The target was the head-tail adaptor protein from Salinibacter ruber.

Target sequence: MRLDERVTKLEKSVQTNQYGEKQVTYSESETVFAQVTRGTPSESRTAGREEETTSLTVVMRTSAAEGVTREDRLRWQGDDLEVQGRISNPDRSGFVTLETTRVR

Starting nanobody, numbered sequentially along the chain: QVQLQESGGGLVQAGGSLRLSCAASGSTFNIVDYGWYRQAPGKQRELVAHSLRGRKPKYADSVKGRFTISRDNAKNTVYLQMNSLKPEDTAVYYCNALKRRTADTYRDYWGQGTQVTVSS

Backbone model:
């Protein structure tokens, strides 16, 4: 398996300002190598615009995926990806498959 | 830990050439890759060129055949030779170094960037 893509884990920071409003920021924490594969765009509702709603499959080594769970975010090629699910791959021990969707 | 200083940016007419330099200092012994990225106003930062783990360089499609990344290990310096420049190449160019933290995780280091402006 070729893990040729750089993927950066994001760390969520939530602060409540003095007016009670929640402020969410994301900062880069560490980078891992991964395989990133585009899914087939079956959601053609937004096809033909620059907006992408395509799901992305991100495969990385198990140790690289440590602590990554649903709703965590990753950054790849300047786009933020939200983790939708995590699958241990029984056919390729030592690798984890993350199902993600592009956020921005 | 790692400091990156870009130089060589400036204003150039379309069709011209520039050579960017990035000098690395500090704790550089575990750097596994250097790369160049760019960010135009209102756009996301994008990869221009990098050499992953000493393999053949990879380039963005928009710059293939025009840009060349190279490295001088004696000077701890990485270069980006930019030929046949187009107005679309106008951006702030950032040097990046990827340093190993564990067997499978890495830390990015970024320079402050250097402006490249290509006029018609």
């Amino acid at each position: 398996m070729r893990l040729d893509e750089r993927v950066t884990k994001l760390e969520k920071s939530v602060q409540t300002n003095q007016y009670g409003e929640k402020q969410v920021t994301y900062s880069e924490s560490e980078t891992v190598f991964a395989q990133v594969t585009r899914g087939t765009p079956s959601e053609s509702r937004t096809a033909g615009r620059e907006e992408e709603t395509t799901s992305l499959t991100v495969v990385m080594r198990t140790s690289a995926a440590e602590g990554v769970t649903r709703e965590d975010r990753l950054r790849w090629q300047g786009d933020d990806l939200e983790v939708q699910g995590r699958i241990s791959n029984p056919d390729r021990s030592g690798f984890v498959t993350l199902e993600t969707t592009r956020v921005r | 830990q790692v400091q990156l200083q870009e130089s060589g940016g400036g204003l150039v007419q379309a069709g011209g050439s520039l050579r960017l330099s990035c000098a690395a200092s500090g704790s550089t012994f575990n750097i596994v890759d250097y790369g160049w990225y760019r960010q135009a106003p209102g756009k996301q930062r994008e990869l221009v060129a990098h050499s992953l783990r000493g393999r053949k360089p990879k380039y963005a499609d928009s710059v293939k055949g025009r840009f060349t990344i190279s490295r001088d290990n004696a000077k701890n310096t990485v270069y980006l030779q930019m030929n046949s420049l187009k107005p679309e190449d106008t951006a702030v160019y950032y040097c990046n170094a990827l340093k190993r933290r564990t067997a499978d995780t890495y830390r990015d280091y970024w320079g402050q960037g250097t402006q490249v402006t290509v006029s018609s």

All structures and binding effects below were predicted from computer models, not measured.

## Round 1: Thr105Leu

Where Thr105Leu was made in CDR3, the nanobody's predicted affinity slipped. Threonine had rested against target Glu30. Leucine only grazed that residue and its surroundings, including target Thr31, Val32 and Ser63, so the longer side chain may have been unable to settle on this surface. The starting design remained the template.

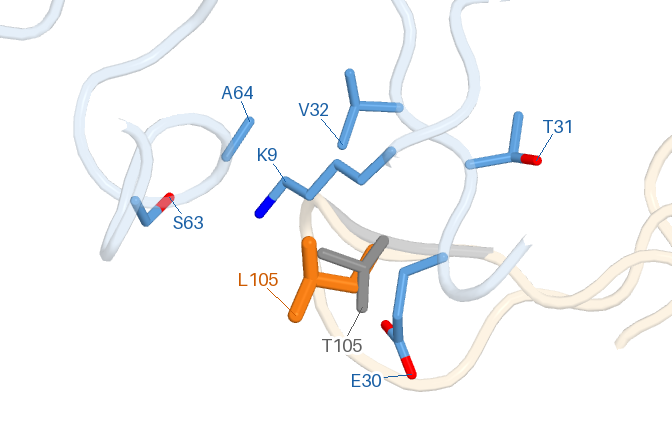
Thr105Leu, with the old side chain in gray, the new one in orange, and target residues including Glu30, Thr31, Val32 and Ser63 in blue. Here and below, any dashes link polar atoms that lie close in one sampled model; only those that persist from model to model count as bonds in the text.

## Round 2: Arg55Tyr

Arg55Tyr, in CDR2, was predicted to be favorable for binding. Arginine had made no consistent contact, whereas tyrosine lay against target Arg2 and Asp4. In the nanobody framework, Gln44 gained contacts with target Arg75 and Asp80, and Leu47 with target Gln77. The benefit may have come from the added packing or from removing a positive charge near target Arg2. This variant became the template.

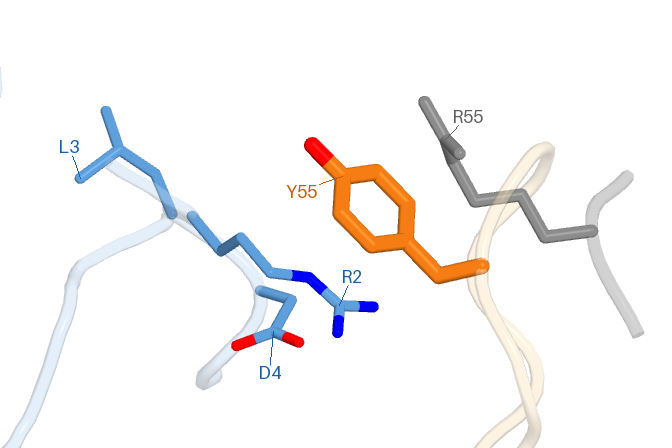
Arg55Tyr beside target Arg2, Leu3 and Asp4.

## Round 3: Phe29Asp

For Phe29Asp, in CDR1, modelled binding to the target was lower. Neither side chain held a contact with the target, but nanobody Val32 came off target Phe33, and nanobody Gln44 lost target Arg75 and Asp80. A phenylalanine here often tucks into the nanobody itself, so a charged substitute may have unsettled the loop. The template was kept.

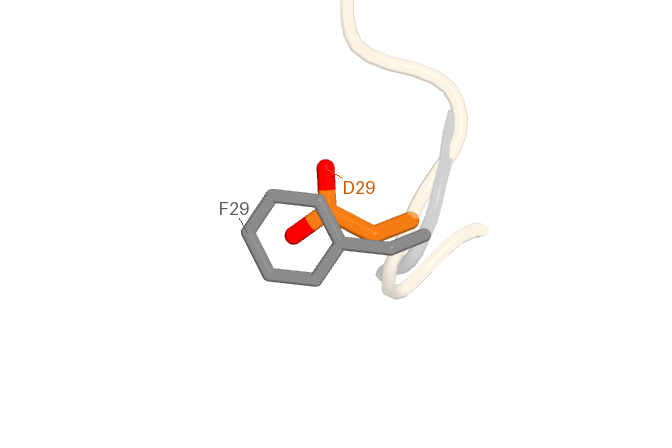
Phe29Asp, with the old binder laid onto the new pose and no target residue close enough to draw.

## Round 4: Tyr34Thr

Where Tyr34Thr was made in CDR1, predicted affinity fell sharply. Both residues only brushed target Arg6, so the contacts did not explain the loss. The large ring may have supported the nanobody's own binding surface. Tyr34 was retained.

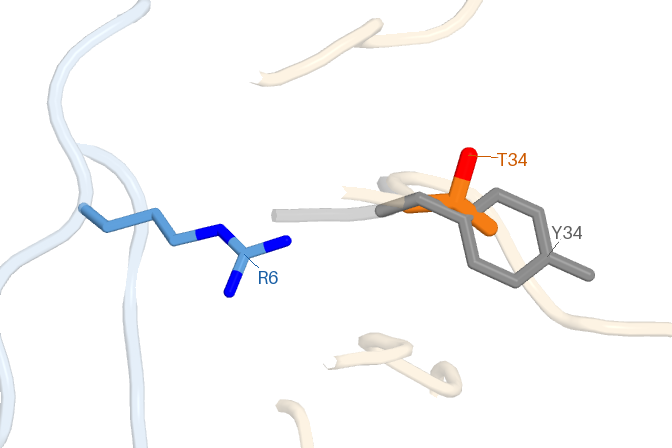
Tyr34Thr near target Arg6.

## Round 5: His50Glu

His50Glu, in CDR2, was computed to be strongly unfavorable for binding. Histidine had packed against target Arg6, and with glutamate the complex could not be modelled reliably. Although an acid might seem a natural partner for arginine, target Asp4 and Glu5 lay nearby and may have repelled it. The replacement was dropped.

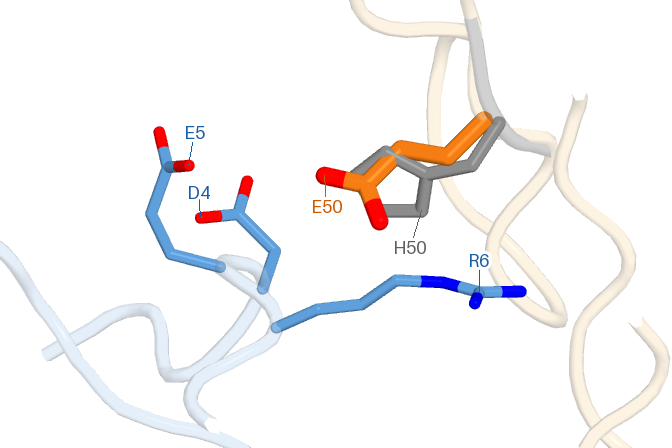
His50Glu, with the variant laid onto the earlier design's pose, beside target Asp4, Glu5 and Arg6.

## Round 6: Tyr55Leu

For Tyr55Leu, in CDR2, predicted binding held about steady. Leucine gave up tyrosine's packing on target Arg2 and Asp4, and the framework contacts gained in round 2 also disappeared. Since this cost so little, the earlier improvement probably owed more to removing arginine than to adding the ring. The template kept Tyr55.

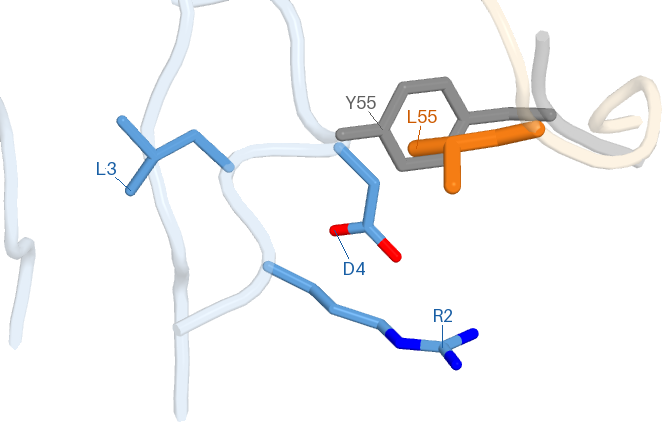
Tyr55Leu beside target Arg2, Leu3 and Asp4.

## Round 7: Arg101Lys

Where Arg101Lys was made in CDR3, modelled affinity climbed. Both side chains formed a salt bridge with target Glu30, but in the lysine variant nanobody Asp108 no longer sat close to the like charge of target Glu28. The slimmer side chain may have let the loop keep the attraction while easing that repulsion. Lys101 was carried forward in the new template.

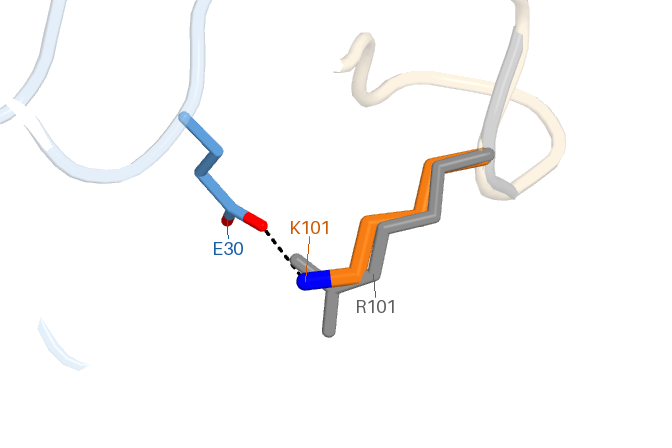
Arg101Lys with target Glu30.

## Round 8: Ala103Glu

Ala103Glu, in CDR3, was predicted to be unfavorable for binding. Neither residue engaged the target, and the only loss was a hydrogen bond elsewhere, from nanobody Gln44 to target Arg75. The local contacts offered no explanation, and the template stayed as it was.

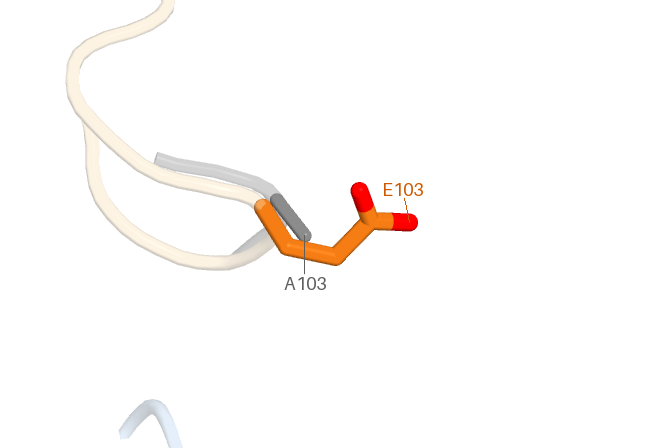
Ala103Glu, with no target residue close enough to draw.

## Round 9: Asp33Trp, His50Trp and Asp104Leu

For Asp33Trp in CDR1, His50Trp in CDR2 and Asp104Leu in CDR3 together, computed binding was lower. Trp33 packed on target Arg6 and Phe33 but could not form aspartate's salt bridge with Arg6. Trp50 met target Gln77 instead of Arg6. Leu104 still leaned on target Arg61, but lost the contact with Ala64 and the hydrogen bond to Ser63 in the target's helix.

Elsewhere, nanobody Asp108 gained a salt bridge with target Arg6 while again approaching Glu28, and nanobody Gln44 lost target Arg75 and Gly78. Trading polar interactions for bulk was a plausible cause of the decline, though no single replacement could be blamed. None was kept.

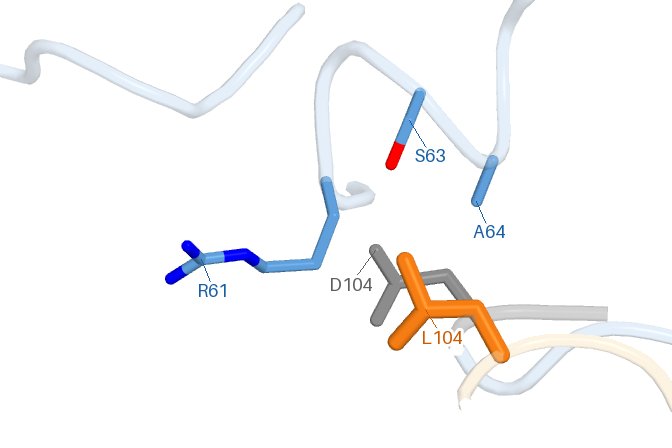
Asp104Leu beside target Arg61, Ser63 and Ala64.

## Round 10: Val32Ile, Lys56Ser and Lys101Arg

Where Val32Ile in CDR1, Lys56Ser in CDR2 and Lys101Arg in CDR3 were combined, predicted affinity dropped steeply. Isoleucine packed on target Phe33 as valine had, position 56 had no lasting contact in either form, and the salt bridge from position 101 to target Glu30 persisted. Nanobody His50 gained a hydrogen bond to the backbone of target Asp4, while nanobody Tyr106 stopped packing on target Thr31.

Undoing round 7 probably contributed, but these modest contact changes did not account for so large a loss. The template was unchanged.

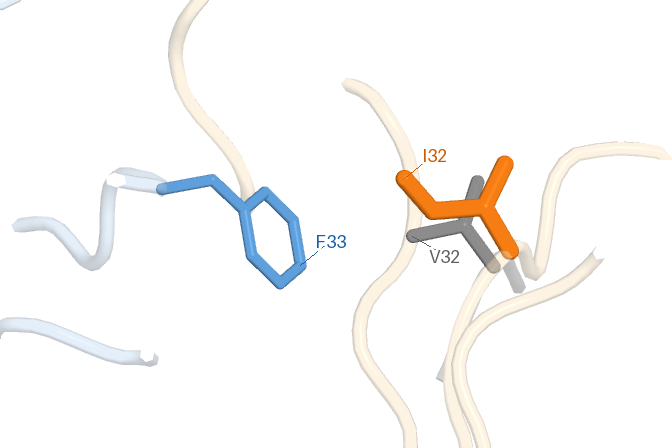
Val32Ile against target Phe33.

## Round 11: Leu98Ile

Leu98Ile, in CDR3, was modelled as highly unfavorable for binding. Leucine had nestled among target Arg6, Thr31 and Phe33, whereas the isoleucine variant yielded no trustworthy placement on the target. The two residues are similar in size and hydrophobicity, but isoleucine branches closer to the backbone, which suggested that this spot demanded a particular shape. Leu98 stayed.

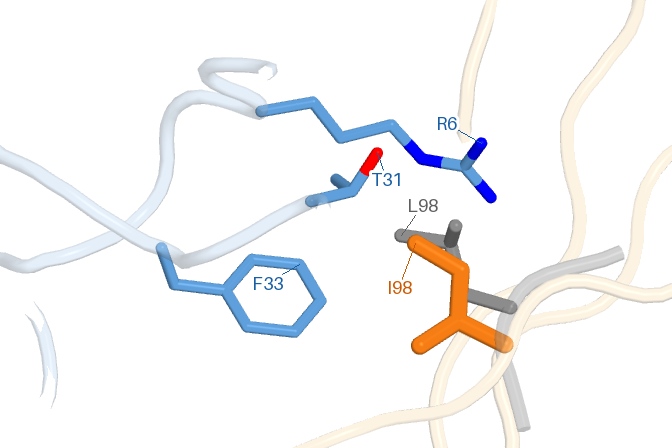
Leu98Ile with target Arg6, Thr31 and Phe33.

## Round 12: Ala103Glu, Thr105Val and Asp108Gly

For Ala103Glu, Thr105Val and Asp108Gly together, all in CDR3, predicted binding was higher. Position 103 again made no steady contact. Valine, close to threonine in shape, kept the packing on target Glu30 but not on target Val32. Glycine gave up aspartate's hydrogen bond to target Thr31, and nanobody Gln44 lost its contacts with target Arg75.

No added contact explained the gain. Because Ala103Glu alone had scored poorly, the benefit more likely involved the other replacements, perhaps through removing an acid from the vicinity of target Glu28. Their effects were not separated, and all three entered the template.

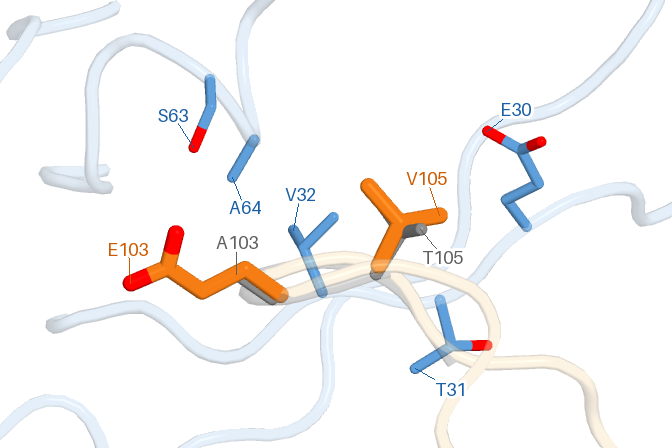
Thr105Val and Ala103Glu, with target residues including Glu30, Thr31, Val32 and Ser63.

## Round 13: Gly35Gln

Where Gly35Gln was made in CDR1, computed affinity fell a long way. Glycine had made only glancing contact with target Arg6, and glutamine pressed against it. Nanobody Asp33 gained packing and a backbone hydrogen bond with that arginine, but nanobody Tyr37 lost its hydrogen bond to it and packed on target Gln77. Nanobody Val32 and Asp33 both came away from target Phe33. Glycine had apparently left room that Arg6 needed, and it was retained.

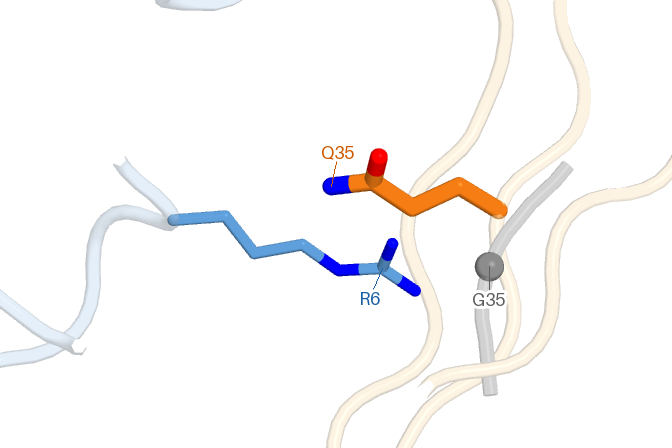
Gly35Gln beside target Arg6.

## Round 14: Asp33Phe, Leu52Val and Leu98Lys

The combination of Asp33Phe in CDR1, Leu52Val in CDR2 and Leu98Lys in CDR3 was predicted to be very unfavorable for binding, and no dependable complex emerged. All three original residues had touched target Phe33, with Leu52 also covering target Asp4. The replacements removed the acid paired with target Arg6, shortened a hydrophobic contact and put a positive charge where Leu98 had met that arginine. Any of these could have disrupted the interface, and all were discarded.

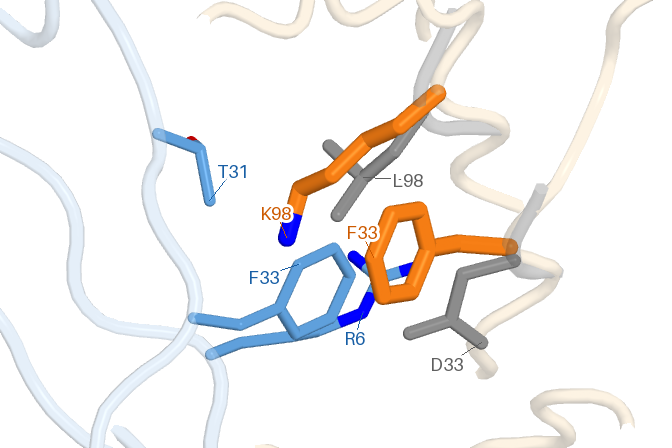
Leu98Lys and Asp33Phe, with the variant laid onto the earlier design's pose, near target Arg6, Thr31 and Phe33.

## Round 15: Asp33Glu

For Asp33Glu, in CDR1, modelled binding was much lower. Glutamate kept the salt bridge with target Arg6, but neither it nor nanobody Val32 packed on target Phe33. Nanobody Gln44 and Leu47 lost target Asp80 and Gln77, respectively, although nanobody Trp110 gained a hydrogen bond to target Glu28. Fitting a longer acid against the arginine may have shifted the whole interface, so charge alone seemed insufficient. The template kept Asp33.

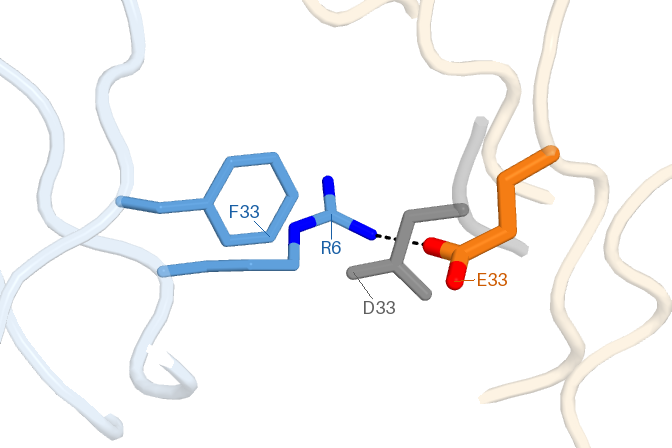
Asp33Glu with target Arg6 and Phe33.

## Round 16: Asp33Leu

Where Asp33Leu was made in CDR1, predicted affinity declined sharply. Leucine resembles aspartate in outline but has no charge, so the salt bridge was lost, and it only skimmed target Arg6 and Phe33. Nanobody Val32, Gln44 and Leu47 lost the same contacts as in round 15. Together, these rounds suggested that the position needed both negative charge and short reach. Aspartate was retained.

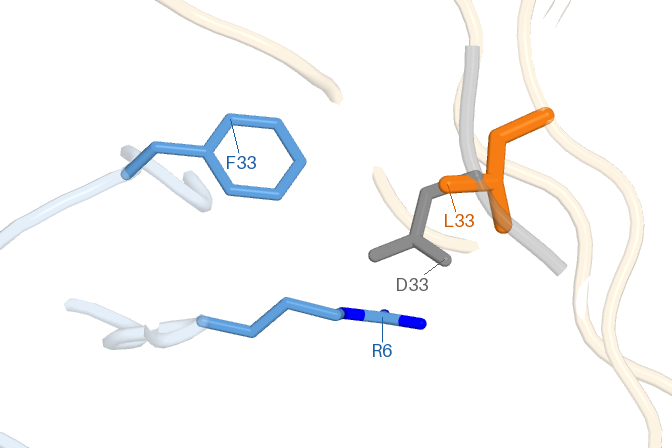
Asp33Leu with target Arg6 and Phe33.

## Round 17: Leu52Met

Leu52Met, in CDR2, was predicted to be roughly neutral for binding. Methionine packed on target Asp4 and Phe33 just as leucine had, suggesting that this position could accept a flexible hydrophobic side chain of similar size. The template kept Leu52.

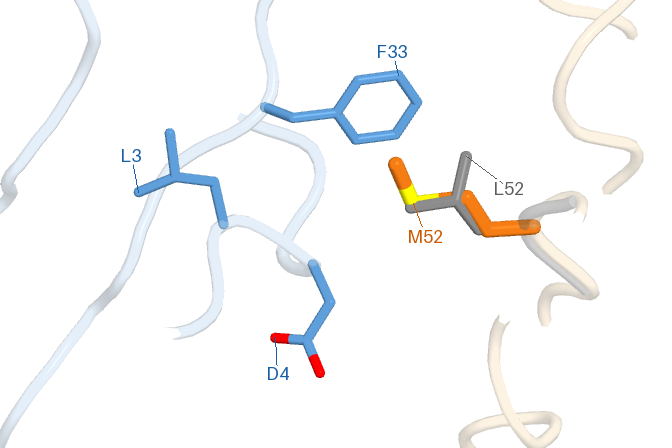
Leu52Met beside target Leu3, Asp4 and Phe33.

## The final design

The best design was the template from round 12, carrying Arg55Tyr, Arg101Lys, Ala103Glu, Thr105Val and Asp108Gly. Its predicted binding was far better than that of the starting nanobody, and its interface was modelled with confidence.

Final sequence: QVQLQESGGGLVQAGGSLRLSCAASGSTFNIVDYGWYRQAPGKQRELVAHSLRGYKPKYADSVKGRFTISRDNAKNTVYLQMNSLKPEDTAVYYCNALKRKTEDVYRGYWGQGTQVTVSS

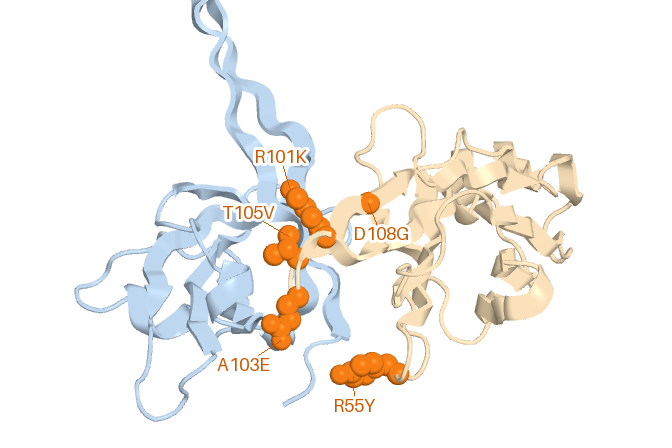
The whole final complex, with the target in pale blue, the binder in pale orange and the side chains that differ from the start as orange spheres.

## What the predictions favored

The interface centered on target Arg6 and Phe33, both on strands. Around Arg6, the predictions favored a short acid at nanobody position 33, hydrogen bonds from Tyr37 and Asn96, packing from His50, and the space left by Gly35. Target Phe33 took hydrophobic cover from nanobody Val32, Leu98, Tyr106 and a leucine or methionine at position 52. Nanobody Tyr106 also paired backbone to backbone with target Thr31.

At the edges, the models preferred lysine to arginine at position 101, opposite target Glu30, and an uncharged residue at position 55, near target Arg2. Compact threonine or valine suited position 105. Nanobody Asp104 met target Arg61, Ser63 and Ala64, Lys58 formed salt bridges with target Asp4 and Glu5, and Gln44 and Leu47 reached the region around target Gln77 to Asp80, although none of these was tested alone.

The predictions argued against lengthening or neutralizing nanobody Asp33, filling the space at Gly35, changing the branching of Leu98, or placing an acid at position 50. They also favored keeping the nanobody's aromatic Phe29 and Tyr34, which seemed to matter despite having little or no contact with the target.